This site on an OmpA family protein from Sphingomicrobium posed a problem of shallow chemistry: a nanobody had to grip a helical face rich in alanine, flanked by loops with exposed backbone and scattered charges. No measured binding data enter this account, and every structure and outcome is a prediction.

Target: MIATLMVGAALAAQNVTAANEPVRCADDRIVETPERCLEPDPAPGPYMVFFRWGGSVIDRDGAAILDQVVAVLNSQEVPYRLVLRGFSDRSGPAGVNKRIAQERATLVRAQLAARGVPSGSIILEKAGGEEDPLVETADGVREAQNRRVEILFDRID

Starting nanobody: QVQLQESGGGLVQAGGSLRLSCTTSGLIDLIKLISWFRQAPGEEREFVGAIRGSDGTTDYADSVKGRFTISRDNAKNTFYLQMNSLKTEDTAVYYCAALSPLPEDGGSYYLYWGQGTQVTVSS

Predicted starting complex, target first:
Amino acid sequence: MIATLMVGAALAAQNVTAANEPVRCADDRIVETPERCLEPDPAPGPYMVFFRWGGSVIDRDGAAILDQVVAVLNSQEVPYRLVLRGFSDRSGPAGVNKRIAQERATLVRAQLAARGVPSGSIILEKAGGEEDPLVETADGVREAQNRRVEILFDRID
Amino acid sequence: QVQLQESGGGLVQAGGSLRLSCTTSGLIDLIKLISWFRQAPGEEREFVGAIRGSDGTTDYADSVKGRFTISRDNAKNTFYLQMNSLKTEDTAVYYCAALSPLPEDGGSYYLYWGQGTQVTVSS
Repeated sequence: MIATLMVGAALAAQNVTAANEPVRCADDRIVETPERCLEPDPAPGPYMVFFRWGGSVIDRDGAAILDQVVAVLNSQEVPYRLVLRGFSDRSGPAGVNKRIAQERATLVRAQLAARGVPSGSIILEKAGGEEDPLVETADGVREAQNRRVEILFDRID
Repeated sequence: QVQLQESGGGLVQAGGSLRLSCTTSGLIDLIKLISWFRQAPGEEREFVGAIRGSDGTTDYADSVKGRFTISRDNAKNTFYLQMNSLKTEDTAVYYCAALSPLPEDGGSYYLYWGQGTQVTVSS
């Protein structure tokens, strides 16, 4: 009785296998342990706004992304700020590409500010220009996916 | 299309005050945001402050909070940057920028820039 139950209890304490199974939190997150349910959610995003070649204009699709960014920012229980990184493709001179990347990021900042995001919640990082492509290309190549502003949520601790 | 012209720059001693003006052409009600930026020689353009067109809410960079104030005069189509307690570090070309829709494009927004006005703060 006791030795068999002790082996069974050791095998039932190997319901430690069940304790090793992922845990579903009340917010539907799947985590390794119940204690992880008390940790904050991962940061939202990143989000991206894309641009036409040579342009710094936000169209309807870009505006819709910014509306979503603001809605997500306002829904967070913990404070975030937005970090903006402007980029270009490699189709022009590097100095021109750096200037365009800065203009794109400044436009996105203005659009976020017009939507009510305080200036202290928006950080413009040094523009990457063509140096940090989303899609690798040779010099001189146009690539729509590299003409962008990235919007990252940075947790304020 | 929106055209912007800054004025009111000049030479002033540290501790002094200046008021910059940004006069707009076109309908001021279409402007979503007016921002002030500044750029010192050899430095990147720096955000100073902004006023939201929809409700007049203002916001400022930490370096100028409490010293600079943005206001508007709708009758004159003009935005102001009142700069008090000026420091030599405030020496720069100051630009206003307007975020406004392009009427012909329907859904696109442009950031229009003024020509800039020089502010020099001497010790």

Numbering runs sequentially along each chain, without an antibody scheme. At the start, binder L33, F37, L99, L111 and W113 covered the target helix from T106 to A114. Binder D59 and Y60 hydrogen-bonded to target S119, while CDR3 met the target loop around I58.

## Candidate 1

The changes were L to S at position 30 and Y to F at position 109. Binder L30, in CDR1, had no lasting contact; Y109, in CDR3, made a backbone hydrogen bond with target I58 and lay against Q111. Predicted binding increased, and this became the incumbent. F109 kept both contacts, so the hydroxyl seemed dispensable, while S30 stayed off the target. Neither change could be credited alone.

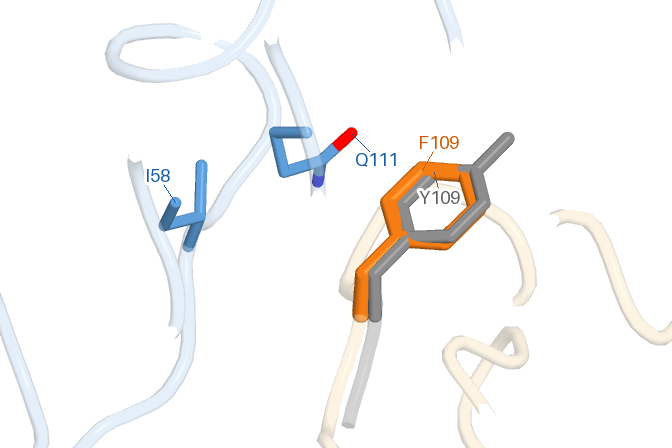
Y to F at position 109 beside target I58 and Q111, with the old side chain gray, the new one orange and target residues blue. Here and below, any dashes link polar atoms that lie close in one sampled model; a bond that most other predictions lack is treated as absent in the text.

## Candidate 2

Next came S to M at position 108 and F to R at position 109. Binder S108 grazed target V57, I58 and D59, and F109 held I58 and Q111. The predicted call was much weaker binding. No reliable docked arrangement emerged; added bulk at 108 or charge replacing the ring could have been responsible.

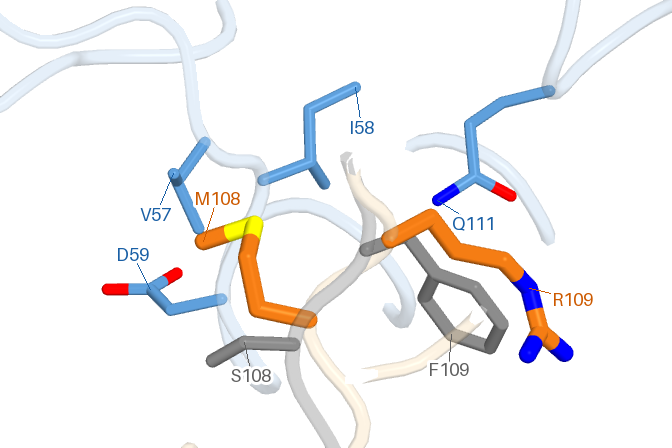
S to M at position 108 and F to R at position 109, overlaid on the earlier pose, with target V57, I58, D59 and Q111.

## Candidate 3

Here CDR3 took G to D at position 107, where glycine had brushed target I58, D59 and R60. This binder outperformed the incumbent in predicted binding and replaced it. D107 settled against target R60, plausibly because the carboxylate complemented the arginine's positive charge.

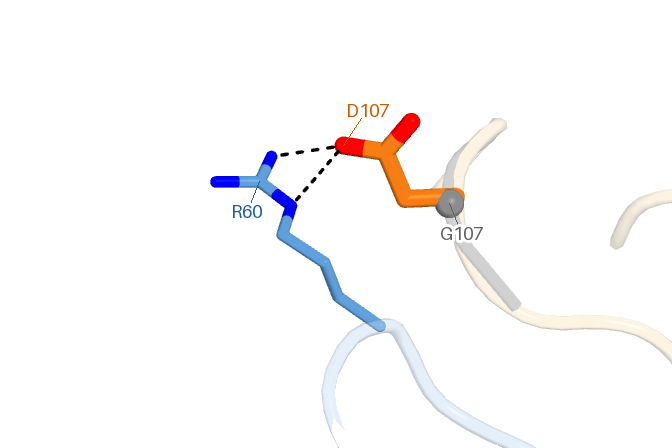
G to D at position 107, with target R60.

## Candidate 4

This paired D to E at position 59 with F to Y at position 109. Binder D59, in CDR2, touched target P118 and hydrogen-bonded to both backbone and side chain of S119; F109 met I58 and Q111. Modelled binding fell sharply, and the placement became uncertain. Tyrosine had worked at 109 initially, so I suspected the longer glutamate of spoiling the hydrogen-bond geometry, though it was not tested alone.

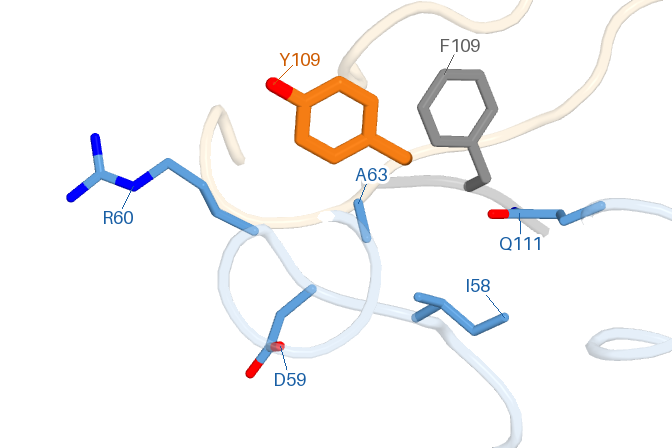
F to Y at position 109, with target I58, D59, R60, A63 and Q111.

## Candidate 5

The change was L to T at position 111, a CDR3 leucine resting on target T106, L107 and A110. The prediction placed it far below the incumbent. No dependable pose remained, probably because the shorter, more polar threonine could not cover that largely nonpolar patch.

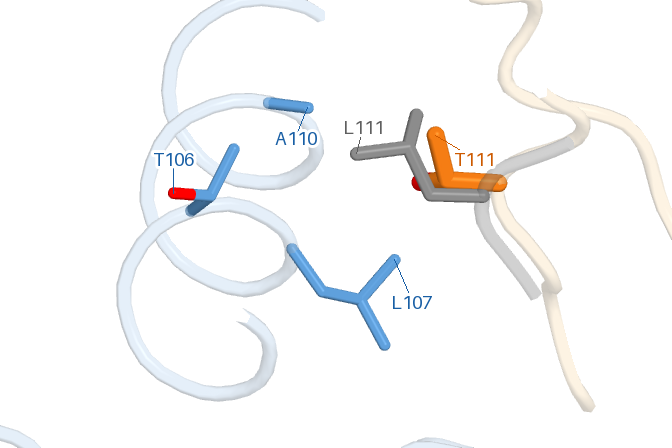
L to T at position 111, with target T106, L107 and A110.

## Candidate 6

With S to I at position 108, a branched side chain replaced the serine skimming target V57, I58 and D59. The computed effect was a large decrease in binding. I108 only grazed V57 and I58. Binder D59 and Y60 each lost a hydrogen bond to target S119, and binder L102 left target V57, suggesting that the bulk shifted the whole nanobody.

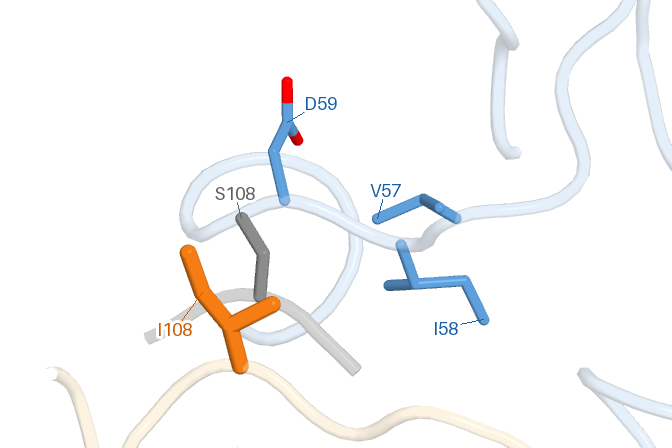
S to I at position 108, with target V57, I58 and D59.

## Candidate 7

The same lightly touching serine was changed again, S to K at position 108. The verdict was reduced predicted binding. K108 packed against target V57 and D59 but brought its positive charge near target R52. Repulsion may have contributed, although isoleucine's larger loss suggested that size also mattered here.

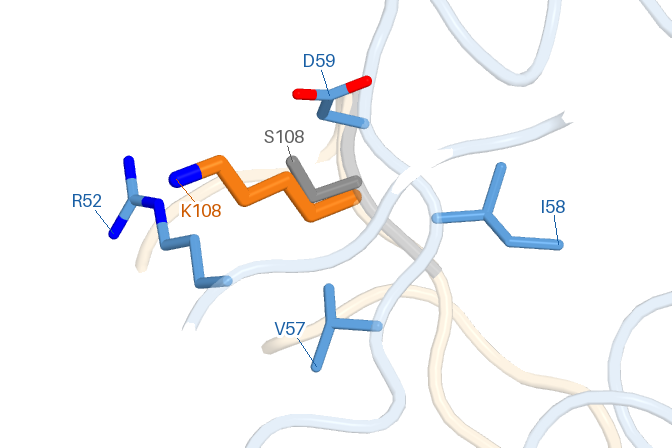
S to K at position 108, with target R52, V57, I58 and D59.

## Candidate 8

This combined L to V at position 33 with L to S at position 102. Binder L33, in CDR1, covered target A110, A113 and A114, while L102, in CDR3, touched V57. The pair badly underperformed the incumbent in the model. V33 no longer reached A110, S102 made no lasting contact, and binder Y60 lost its bond to target S119, although binder Y110 now leaned on V57. Lost hydrophobic coverage was the likely cost, at either position or both.

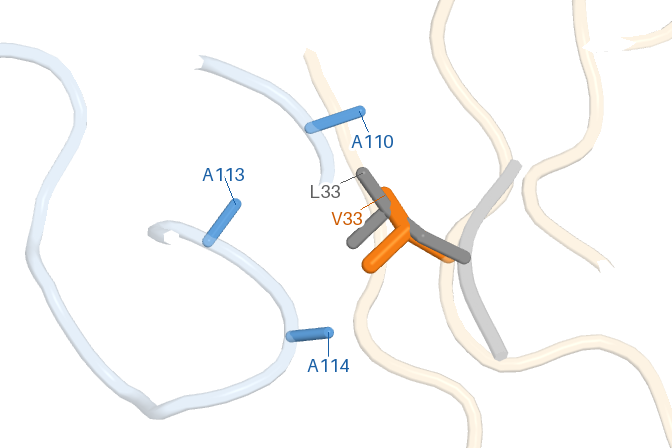
L to V at position 33, with target A110, A113 and A114.

## Candidate 9

The changes were D to T at position 59, the partner of target P118 and S119, and S to L at position 108, beside the target's V57 loop. Expected binding was greatly reduced, with no credible docking. Either change could have done it: one removed a hydrogen-bonding carboxylate, and the other again enlarged residue 108.

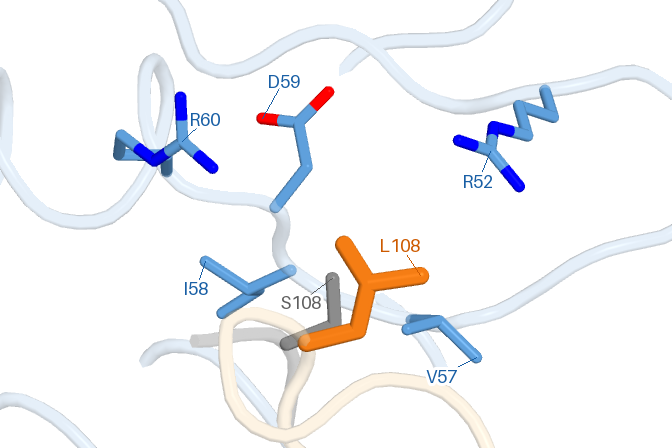
S to L at position 108, with target R52, V57, I58, D59 and R60.

## Candidate 10

Here L to F at position 33 altered the leucine spanning target A110, A113 and A114. It ranked well beneath the incumbent in predicted binding. The model found no convincing pose, perhaps because a rigid ring could not reproduce leucine's fit against the alanines.

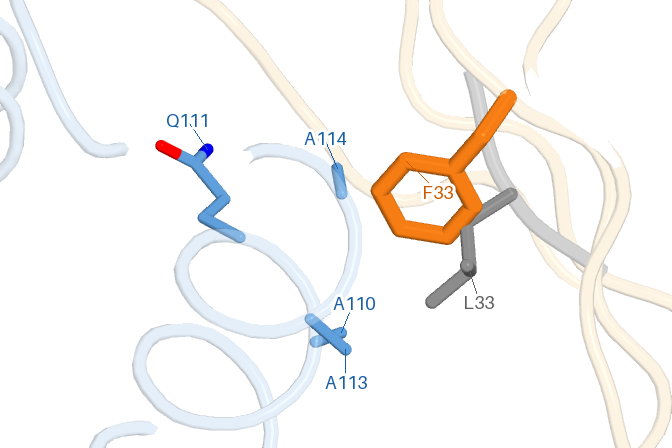
L to F at position 33, with target A110, Q111, A113 and A114.

## Candidate 11

CDR3 took Y to R at position 110, where tyrosine now only skimmed target S56, V57 and L107. Computed binding rose, making this the incumbent. R110 skimmed the same residues, and binder F109 lost its packing against target Q111, so the contacts did not explain the gain.

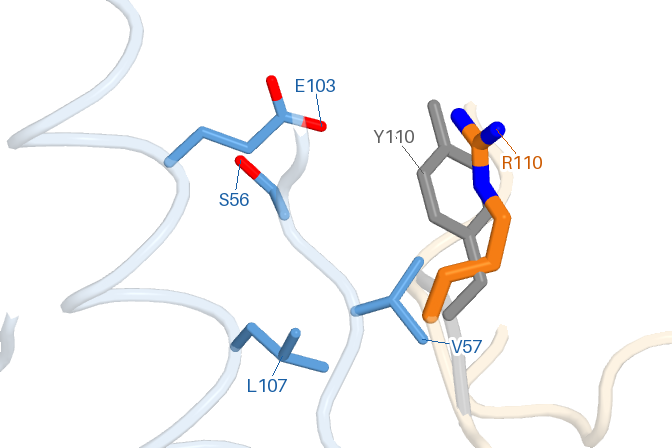
Y to R at position 110, with target S56, V57, E103 and L107.

## Candidate 12

The change was S to G at position 100, a CDR3 residue without persistent target contact. The predicted call was essentially no effect, and the incumbent stayed. G100 remained clear of the target; a salt bridge appeared between binder R45 and target E103 without evident benefit.

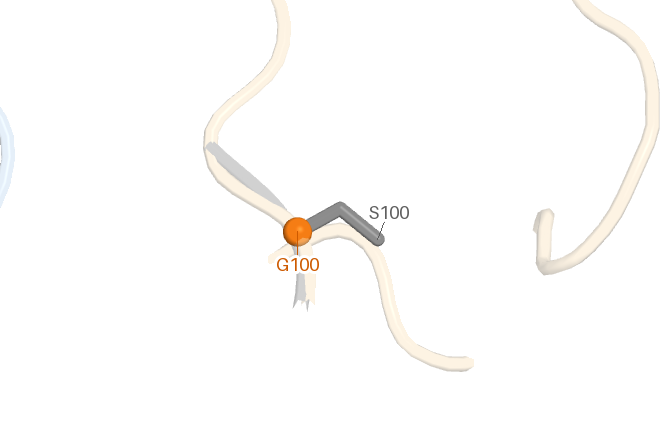
S to G at position 100, with no target residue near enough to draw.

## Candidate 13

In CDR1, D to S at position 29 removed a charge that did not steadily touch the target. This binder roughly matched the incumbent in predicted binding and was not kept. Serine was equally unengaged, presumably leaving the interface undisturbed.

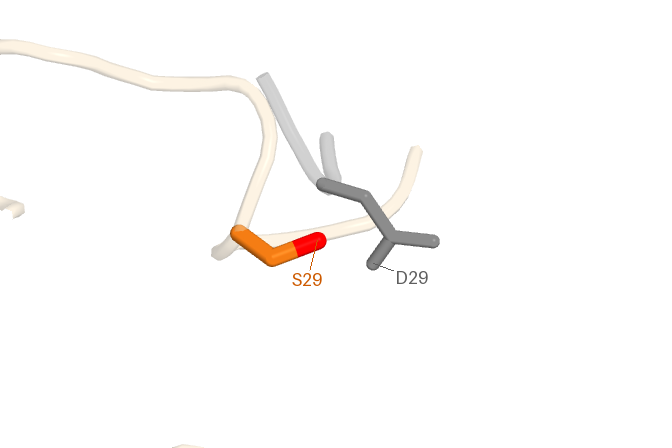
D to S at position 29, with no target residue near enough to draw.

## Candidate 14

Next was R to Q at position 110, at the fringe of target S56, V57 and L107. Modelled binding appeared unchanged, so arginine stayed. Q110 made the same glancing contacts, which suggested that the earlier gain owed more to replacing tyrosine than to adding positive charge.

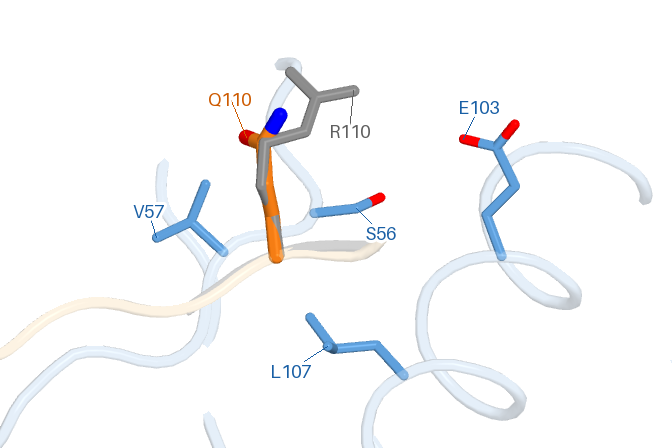
R to Q at position 110, with target S56, V57, E103 and L107.

## Candidate 15

The change was G to P at position 106, a CDR3 glycine with no stable target contact. The prediction put it about level with the incumbent, which remained. P106 also stayed off the target, and the loop apparently tolerated its restricted backbone.

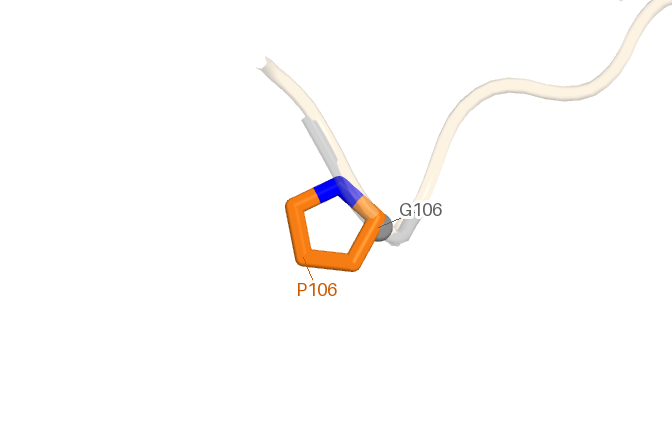
G to P at position 106, with no target residue near enough to draw.

## Candidate 16

In CDR1, I to L at position 34 exchanged a residue lacking steady target contact for its isomer. Predicted binding showed no real change, and the incumbent stood. L34 likewise made no contact, which probably explained the indifference.

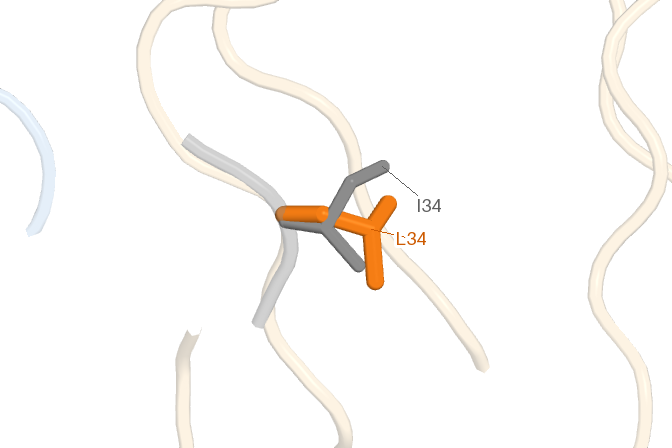
I to L at position 34, with no target residue near enough to draw.

## What this target wants

The best design was candidate 11, carrying S30, D107, F109 and R110. Its predicted binding far exceeded that of the start, and its confidently modelled interface included a salt bridge from binder D107 to target R60.

Final nanobody: QVQLQESGGGLVQAGGSLRLSCTTSGLIDSIKLISWFRQAPGEEREFVGAIRGSDGTTDYADSVKGRFTISRDNAKNTFYLQMNSLKTEDTAVYYCAALSPLPEDGDSFRLYWGQGTQVTVSS

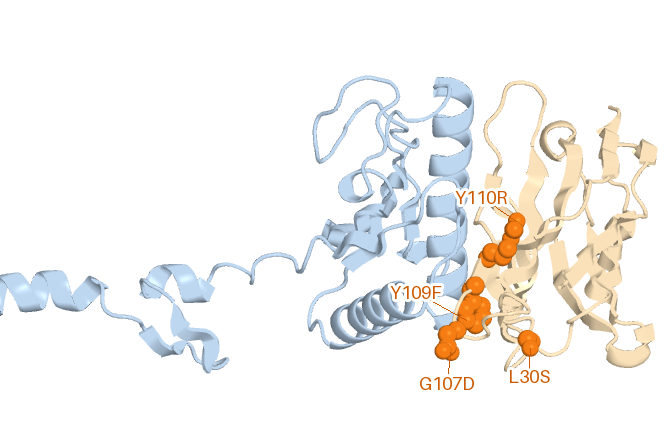
The final complex, with the target pale blue, the binder pale orange and the changed side chains as orange spheres.

The predictions favored leucines at binder positions 33 and 111 against the target helix, supported by F37, L99 and W113, which were never varied. Around target S119, they favored keeping binder D59, alongside the backbone bond from Y60 and packing from F47. In CDR3, they favored aspartate at 107 facing target R60, a small serine at 108, an aromatic residue at 109 with its backbone bonded to target I58, and arginine or glutamine over tyrosine at 110.

They argued against bulk or positive charge at binder 108, phenylalanine at 33 and threonine at 111. Replacing binder D59, putting arginine at 109 or shortening L33 and L102 also looked risky, though these were tested only in pairs.